# Reading an antibody interface with a ribbon-helix-helix protein

The starting design is an antibody Fv that sits against the helices and a connecting loop of a ribbon-helix-helix domain-containing protein from Alphaproteobacteria. All structures and binding effects here are computed and would need confirming by experiment.

Target: MSLIKRSFSLSGHRTSVALEPEFWTMLTNIASGQSQTLAQLIAMVDASRNPDRPLASALRVLALEAALRMAGIKQAEQS

Starting design: VH: EVTLKESGPALVKPTQTLTLTCTFSGFSLNKVGLSLGWIRQPPGKALEWLANIEVNDNKYYNPSLKNRLTISKDTSKNQVVLTMTNMDPVDTATYYCARNEFFDLDVWGQGTMVTVSS VL: DIQMTQSPSSLSASVGDRVTITCLASEDINNLLAWYQQKPGKAPKLLIIAASNLASGVPSRFSGSGSGTDYTLTISSLQPEDFATYYCQQSYGDALTFGGGTKVEIK

A model of the two together, with the target as the first chain:
């Protein structure tokens, strides 16, 4: 599958994010499980990420963390 | 070790406001996908979700109770606070604090019993 | 809100029995379903994540299955410590909702 591009208004700017369909599916599930829209989740990740980490990378890592949680794999806490 | 502990009054009169505090330790509320919330259970009855709060102060409420609920946090004290207005005897329940990790409630407090009676 | 209909509401079983508890969602919840065990006077304990995956420390006699709207918790050989009330919970909808519970009692 090719990348799917979606646009969001983030901090007053239009930002495009291109991810594989599997990541969009997981992010939608995460947002739903937290009672948020996808746009709200994307904005929250953008606002809370380390500035050194590109938004697409932060979103893929979040989707991976959720998938590991669904598989029952415990991740180490970061201090 | 991750722990959650509920504190608040054991007895509340009808129409009063209930305030419950959850004190947590062993983790920081510092990442997306992690939240703290409140669930109640009337004696002998099923669990009912009340509210959650996330790292960035996003707040989610049970729609049937949202006019009566306020959730807040003080991360400097490792505390989450629930306020519920206009208490009624039907609100008599054990109130639990729990940690939500993405889709499930993986850590629960021991619960605090709140009785509402005249 | 997504309604969770759990059945049976109670059952009696003997040690060693195979026990099956079902949970029906009012709409497709995409496997975003957890199972909890609760003993009298205690907080619930997480058993199953995402319909089918065991939480840490949960014995292998517990298993979860299902998809869409129909989900099942199975205890393959009931042990004395398994007499408890079991709850399902969905996290797909805007509000978290629980099933009504299934009380598993000694026969």

Numbering is sequential along each chain. Antibody residues are marked VH or VL, and all others belong to the target.

VH Phe102 and VH Phe103 lie against Ile30 and Ala66, while nearby acidic side chains pair with Arg69. CDR-H2 and CDR-L3 meet the polar stretch from Ser32 to Gln36. Each candidate is compared with its parent, the best design so far.

## CDR-H2 and CDR-H3 on the helices

Problem: Does VH Asn56Met make the antibody a weaker binder?

Solution: No, predicted binding is about the same, and the parent stays. Either side chain rests on Met44, so extra hydrophobicity seems to add little.

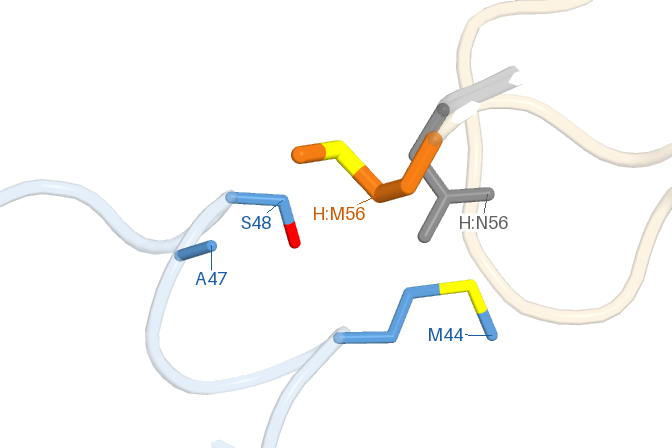
VH Asn56Met beside Met44 and Ser48, with the old side chain gray, the new one orange and target residues blue. Only one of the repeated predictions is pictured each time, with dashes for its possible hydrogen bonds; the discussion ignores those that don't recur across predictions.

Problem: What does VH Phe102Met do to complex formation?

Solution: It is predicted to disfavor it, so phenylalanine stays. The ring contacts Ile30, Leu62, Glu65, Ala66 and Arg69. Flexible methionine may fill that patch less well, though it cannot be placed reliably.

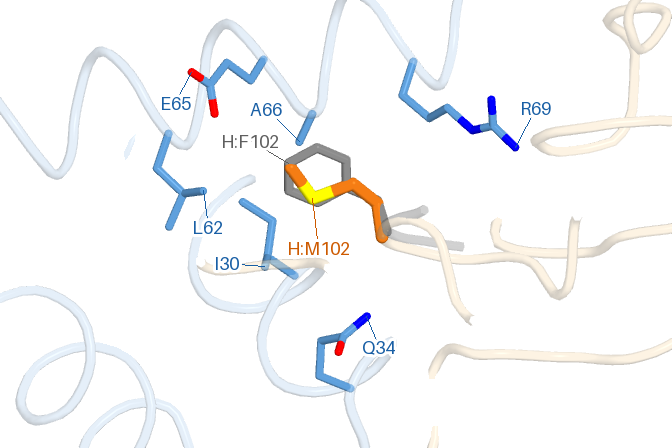
VH Phe102Met among Ile30, Leu62, Ala66 and Arg69.

## CDR-L3 beside Ser32

Problem: If the parent acquires VL Tyr92Asn, which way does binding move?

Solution: Probably nowhere, by the prediction, and the parent stands. Both residues hydrogen-bond to Ser32 through the backbone, which needs no aromatic ring.

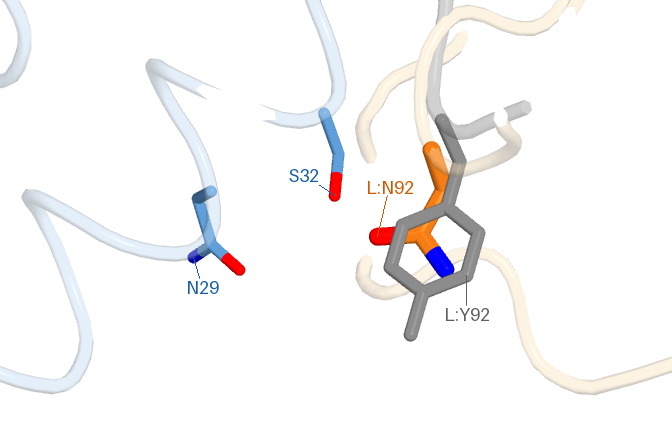
VL Tyr92Asn near Asn29 and Ser32.

Problem: Is there any binding benefit from VL Tyr92Gly?

Solution: Yes, a predicted benefit, and this becomes the parent. The Ser32 bond fades, and VH Glu54 and VH Tyr60 leave Gln34. In exchange, VH Gly33 and VH Asn100 hydrogen-bond to Gln34, and VH Asn56 to Ser48. The gain may come from this wider resettling.

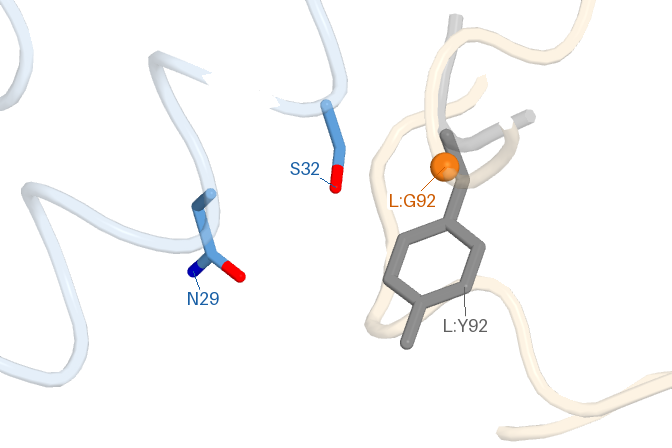
VL Tyr92Gly near Asn29 and Ser32.

## The surface around Met70

Problem: Would VH Phe103Asn count as affinity-maturing?

Solution: No, predicted affinity erodes sharply, and the mutation is dropped. In the parent, the ring covers Asn29, Ile30, Ala66 and Met70. The candidate's structure is uncertain, but a small amide probably cannot replace that largely hydrophobic packing.

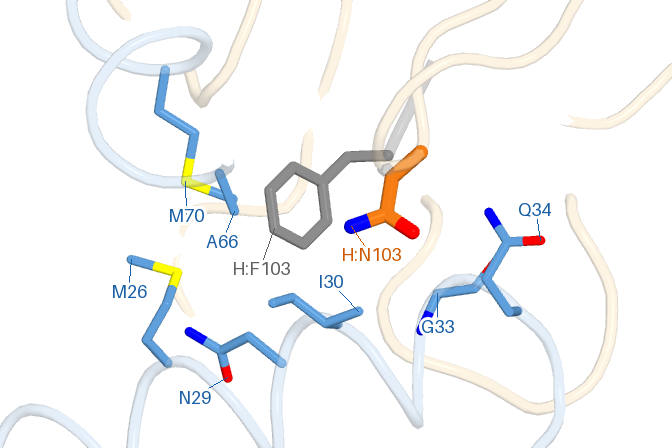
VH Phe103Asn among Asn29, Ile30, Ala66 and Met70.

Problem: Does VL Leu32Asn weaken or strengthen the association?

Solution: It is predicted to weaken it greatly, so leucine remains. Leucine lies against Asn29 and Met70. Polar asparagine is plausibly a poor partner for methionine, although no dependable structure shows this.

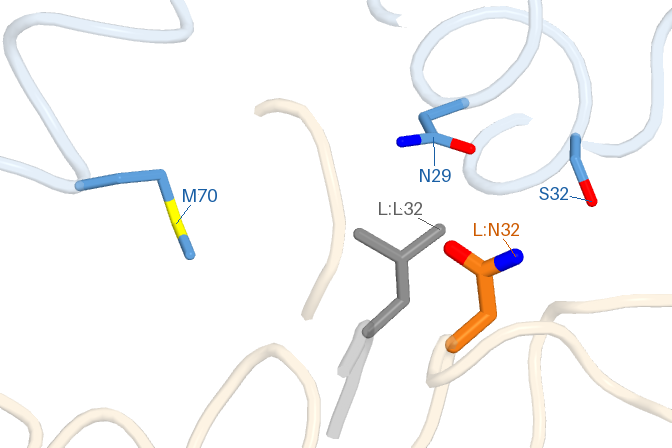
VL Leu32Asn beside Asn29 and Met70.

## VL along Asn29 to Thr37

Problem: Does VL Asp94Arg make this a weaker binder?

Solution: No, it is predicted to be much stronger, and becomes the parent. Arginine keeps the backbone hydrogen bond to target Ser35 and adds packing along Ser35, Gln36 and Thr37, probably thanks to its reach. Elsewhere, VH Asn52 bonds to the Gln34 backbone and VH Arg99 forms a salt bridge with Glu77, while VH Asn56 releases Ser48 and VH Tyr60 leaves Gln36.

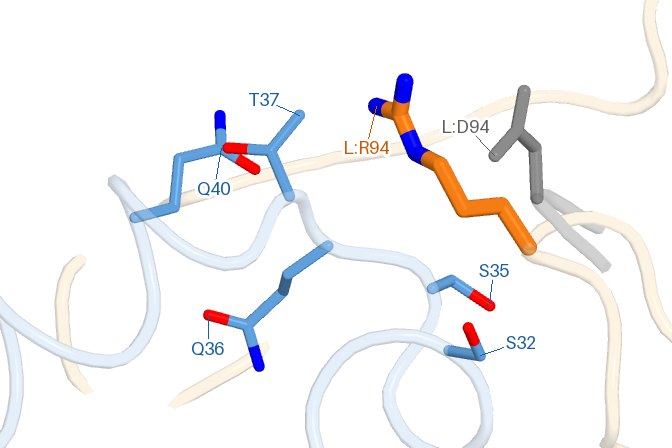
VL Asp94Arg alongside target Ser35, Gln36 and Thr37.

Problem: How does VL Arg94Tyr affect complex formation?

Solution: Formation is predicted to be strongly disfavored, so arginine stays. Tyrosine holds target Ser35 and Gln36 but misses Thr37, and the VH Asn52 bond disappears. Restored VH contacts with Ser48 and Gln36 apparently cannot compensate.

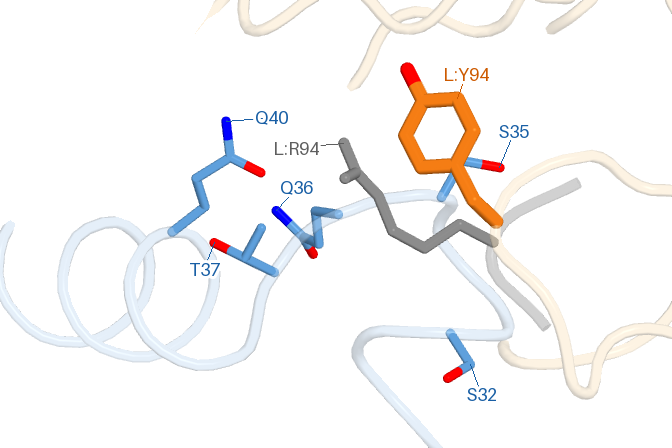
VL Arg94Tyr alongside target Ser35, Gln36 and Thr37.

Problem: Suppose the parent takes on VL Leu32Tyr: where does binding go?

Solution: Steeply downward in the prediction, and the parent is kept. Tyrosine retains leucine's partners and adds a hydrogen bond to Asn29. However, VL Ile49 loses Met70, VH Asp106 loses its Arg69 salt bridge, and VH Asn52 loses its Gln34 bond. Together with asparagine's result, this suggests a site for a medium-sized nonpolar side chain.

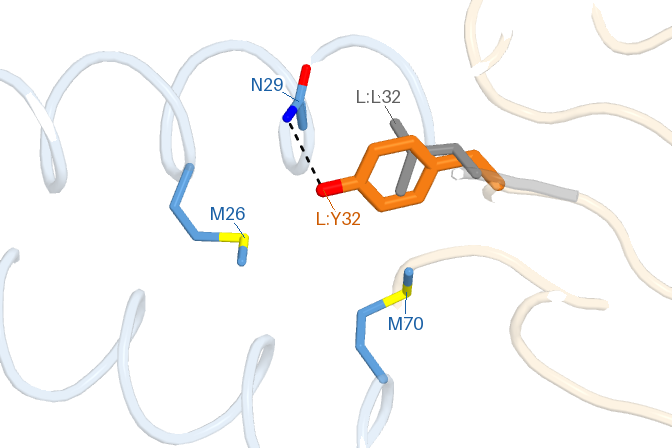
VL Leu32Tyr beside Met26, Asn29 and Met70.

Problem: Does binding gain anything from VL Ser91Thr?

Solution: No, it is a large predicted liability and is set aside. The backbone-to-backbone hydrogen bond with target Gly33 survives and VH Tyr60 regains Gln36, but the VH Asn52 bond and VH Arg99 salt bridge go. The added methyl may shift how the antibody sits.

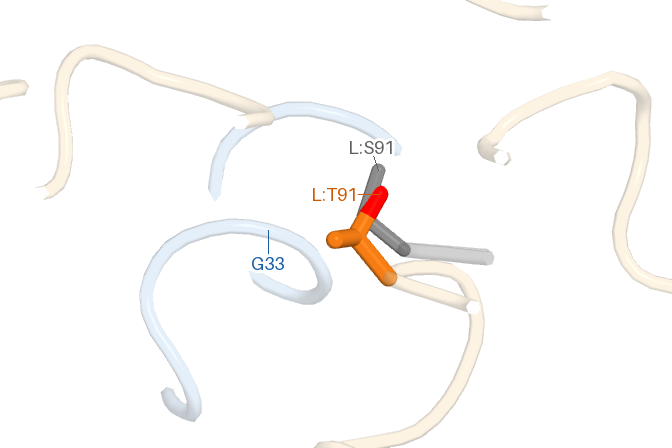
VL Ser91Thr next to target Gly33.

## Around Gln34 and its neighbors

Problem: Is VH Gly33Leu an affinity-maturing mutation?

Solution: No, computed affinity falls heavily, and glycine stays. Glycine's backbone hydrogen-bonds to Gln34. The leucine candidate yields no trustworthy arrangement, so contacts cannot explain the loss.

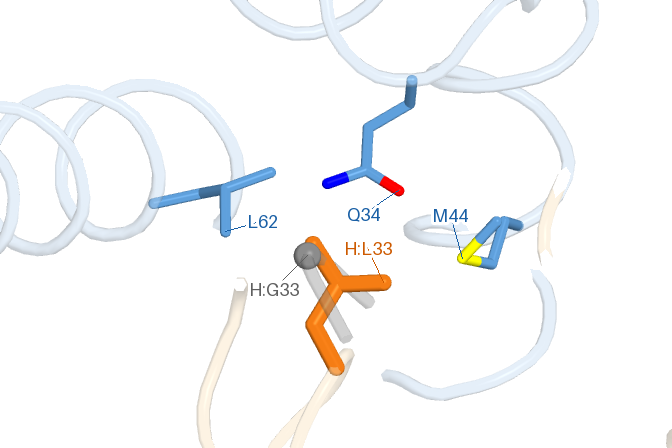
VH Gly33Leu near Gln34, Met44 and Leu62.

Problem: Does VL Ser91His loosen or tighten the association?

Solution: It is expected to loosen it considerably, so serine remains. Histidine packs against target Gly33 and bonds to its backbone, replacing the backbone-to-backbone link. Despite new CDR-H2 contacts, VH Gly33 and VH Ser35 lose their bonds to Gln34, and VH Trp49 leaves target Ser35. Both larger replacements thus seem to disturb the surrounding network.

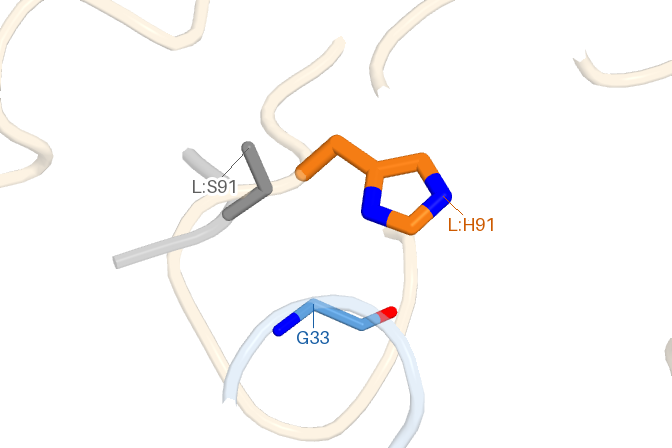
VL Ser91His next to target Gly33.

Problem: Does VH Glu54His leave the antibody a weaker binder?

Solution: No, a stronger one by prediction, and it becomes the parent. Glutamate only leans on Met44. Histidine keeps that contact while packing against and hydrogen-bonding to Gln34 and Gln36, and VH Asn58 also bonds to Gln36. A ring that can donate and accept hydrogen bonds appears well matched to these amides.

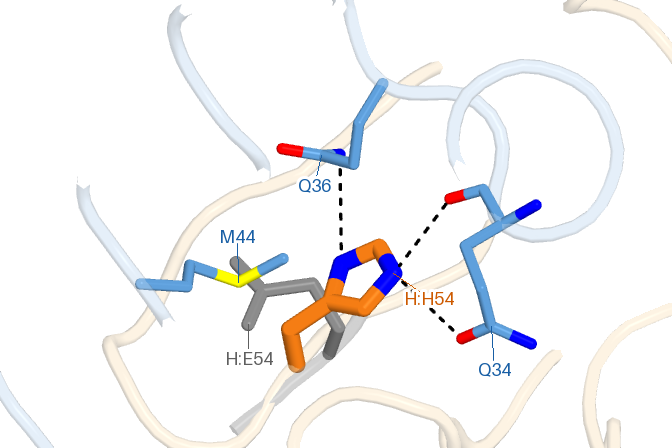
VH Glu54His among Gln34, Gln36 and Met44.

Problem: What happens to complex formation with VL Gly92Arg?

Solution: It is predicted to be essentially unaffected, so glycine stays. In this parent, glycine makes a backbone bond to Ser32. Arginine preserves it and adds a hydrogen bond to Asn29, to no evident advantage. Small size alone therefore seems not to explain glycine's earlier gain.

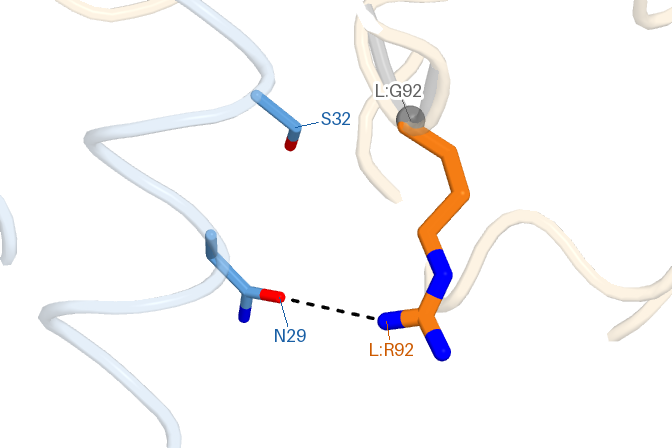
VL Gly92Arg near Asn29 and Ser32.

Problem: If VH Leu34His enters the parent, which direction does binding take?

Solution: Modelled binding stays about flat, and the parent is retained. Both residues only graze Gln34, leaving little to gain or lose.

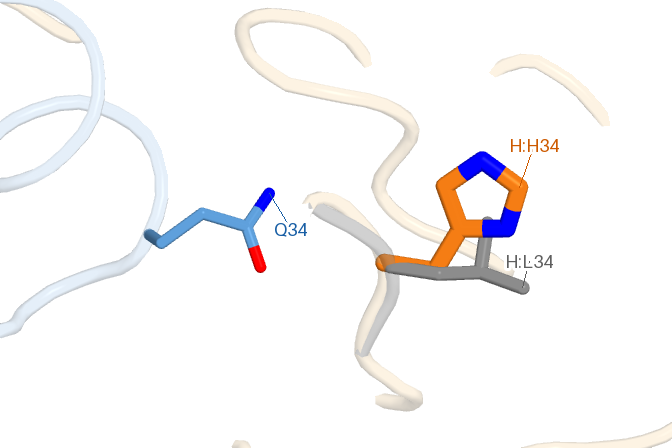
VH Leu34His near target Gln34.

Problem: Any binding benefit from VH Gly33His?

Solution: Neither benefit nor harm is predicted, and the parent stands. The backbone bond to Gln34 persists, though VL Ile49 slips off Met70. Since histidine fits, bulk alone is unlikely to explain leucine's result, which also comes from a different parent.

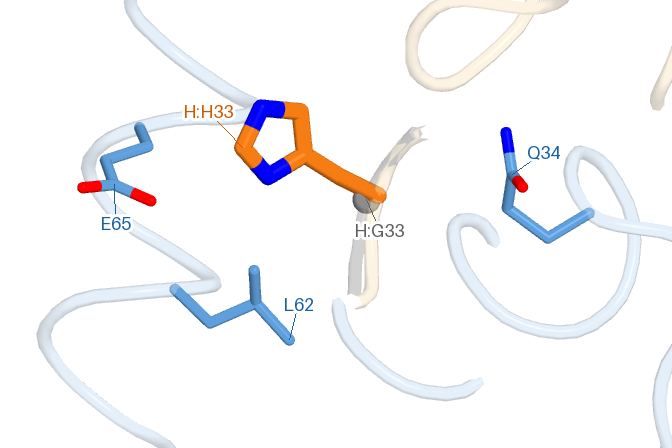
VH Gly33His near Gln34, Leu62 and Glu65.

## The whole interface

The best design is VH Glu54His + VL Tyr92Gly + VL Asp94Arg. It is predicted to bind far better than the start, with a confidently modelled interface.

Final design: VH: EVTLKESGPALVKPTQTLTLTCTFSGFSLNKVGLSLGWIRQPPGKALEWLANIHVNDNKYYNPSLKNRLTISKDTSKNQVVLTMTNMDPVDTATYYCARNEFFDLDVWGQGTMVTVSS VL: DIQMTQSPSSLSASVGDRVTITCLASEDINNLLAWYQQKPGKAPKLLIIAASNLASGVPSRFSGSGSGTDYTLTISSLQPEDFATYYCQQSGGRALTFGGGTKVEIK

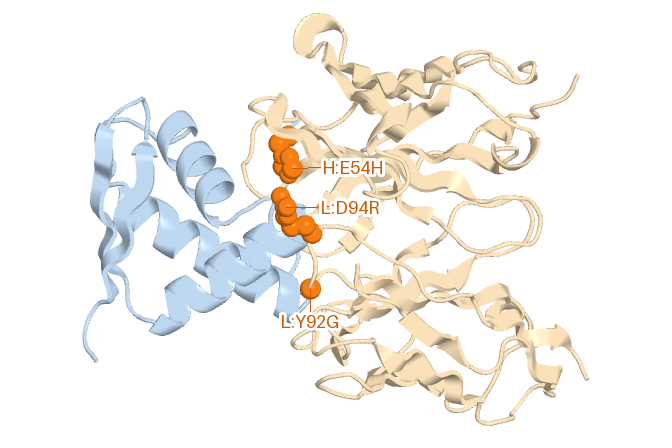
The final complex, with the target pale blue, the antibody pale orange and side chains that differ from the start as orange spheres.

On the helices, the predictions favor aromatic rings at VH 102 and VH 103, over Ile30 and Ala66, and leucine at VL 32 against Met70. Acidic VH Glu101 and VH Asp104 pair with Arg69, though no candidate tests them.

Along Gln34 to Thr37, they favor histidine at VH 54 for hydrogen bonding, a long arginine at VL 94 for packing, and a small serine at VL 91. Glycine at VL 92 does better than tyrosine, and arginine serves about as well as glycine.

They advise against small polar residues in the hydrophobic patch, methionine at VH 102, leucine at VH 33, tyrosine at VL 94, and extra bulk at VL 32 or VL 91, where a new local contact can come with losses across the interface.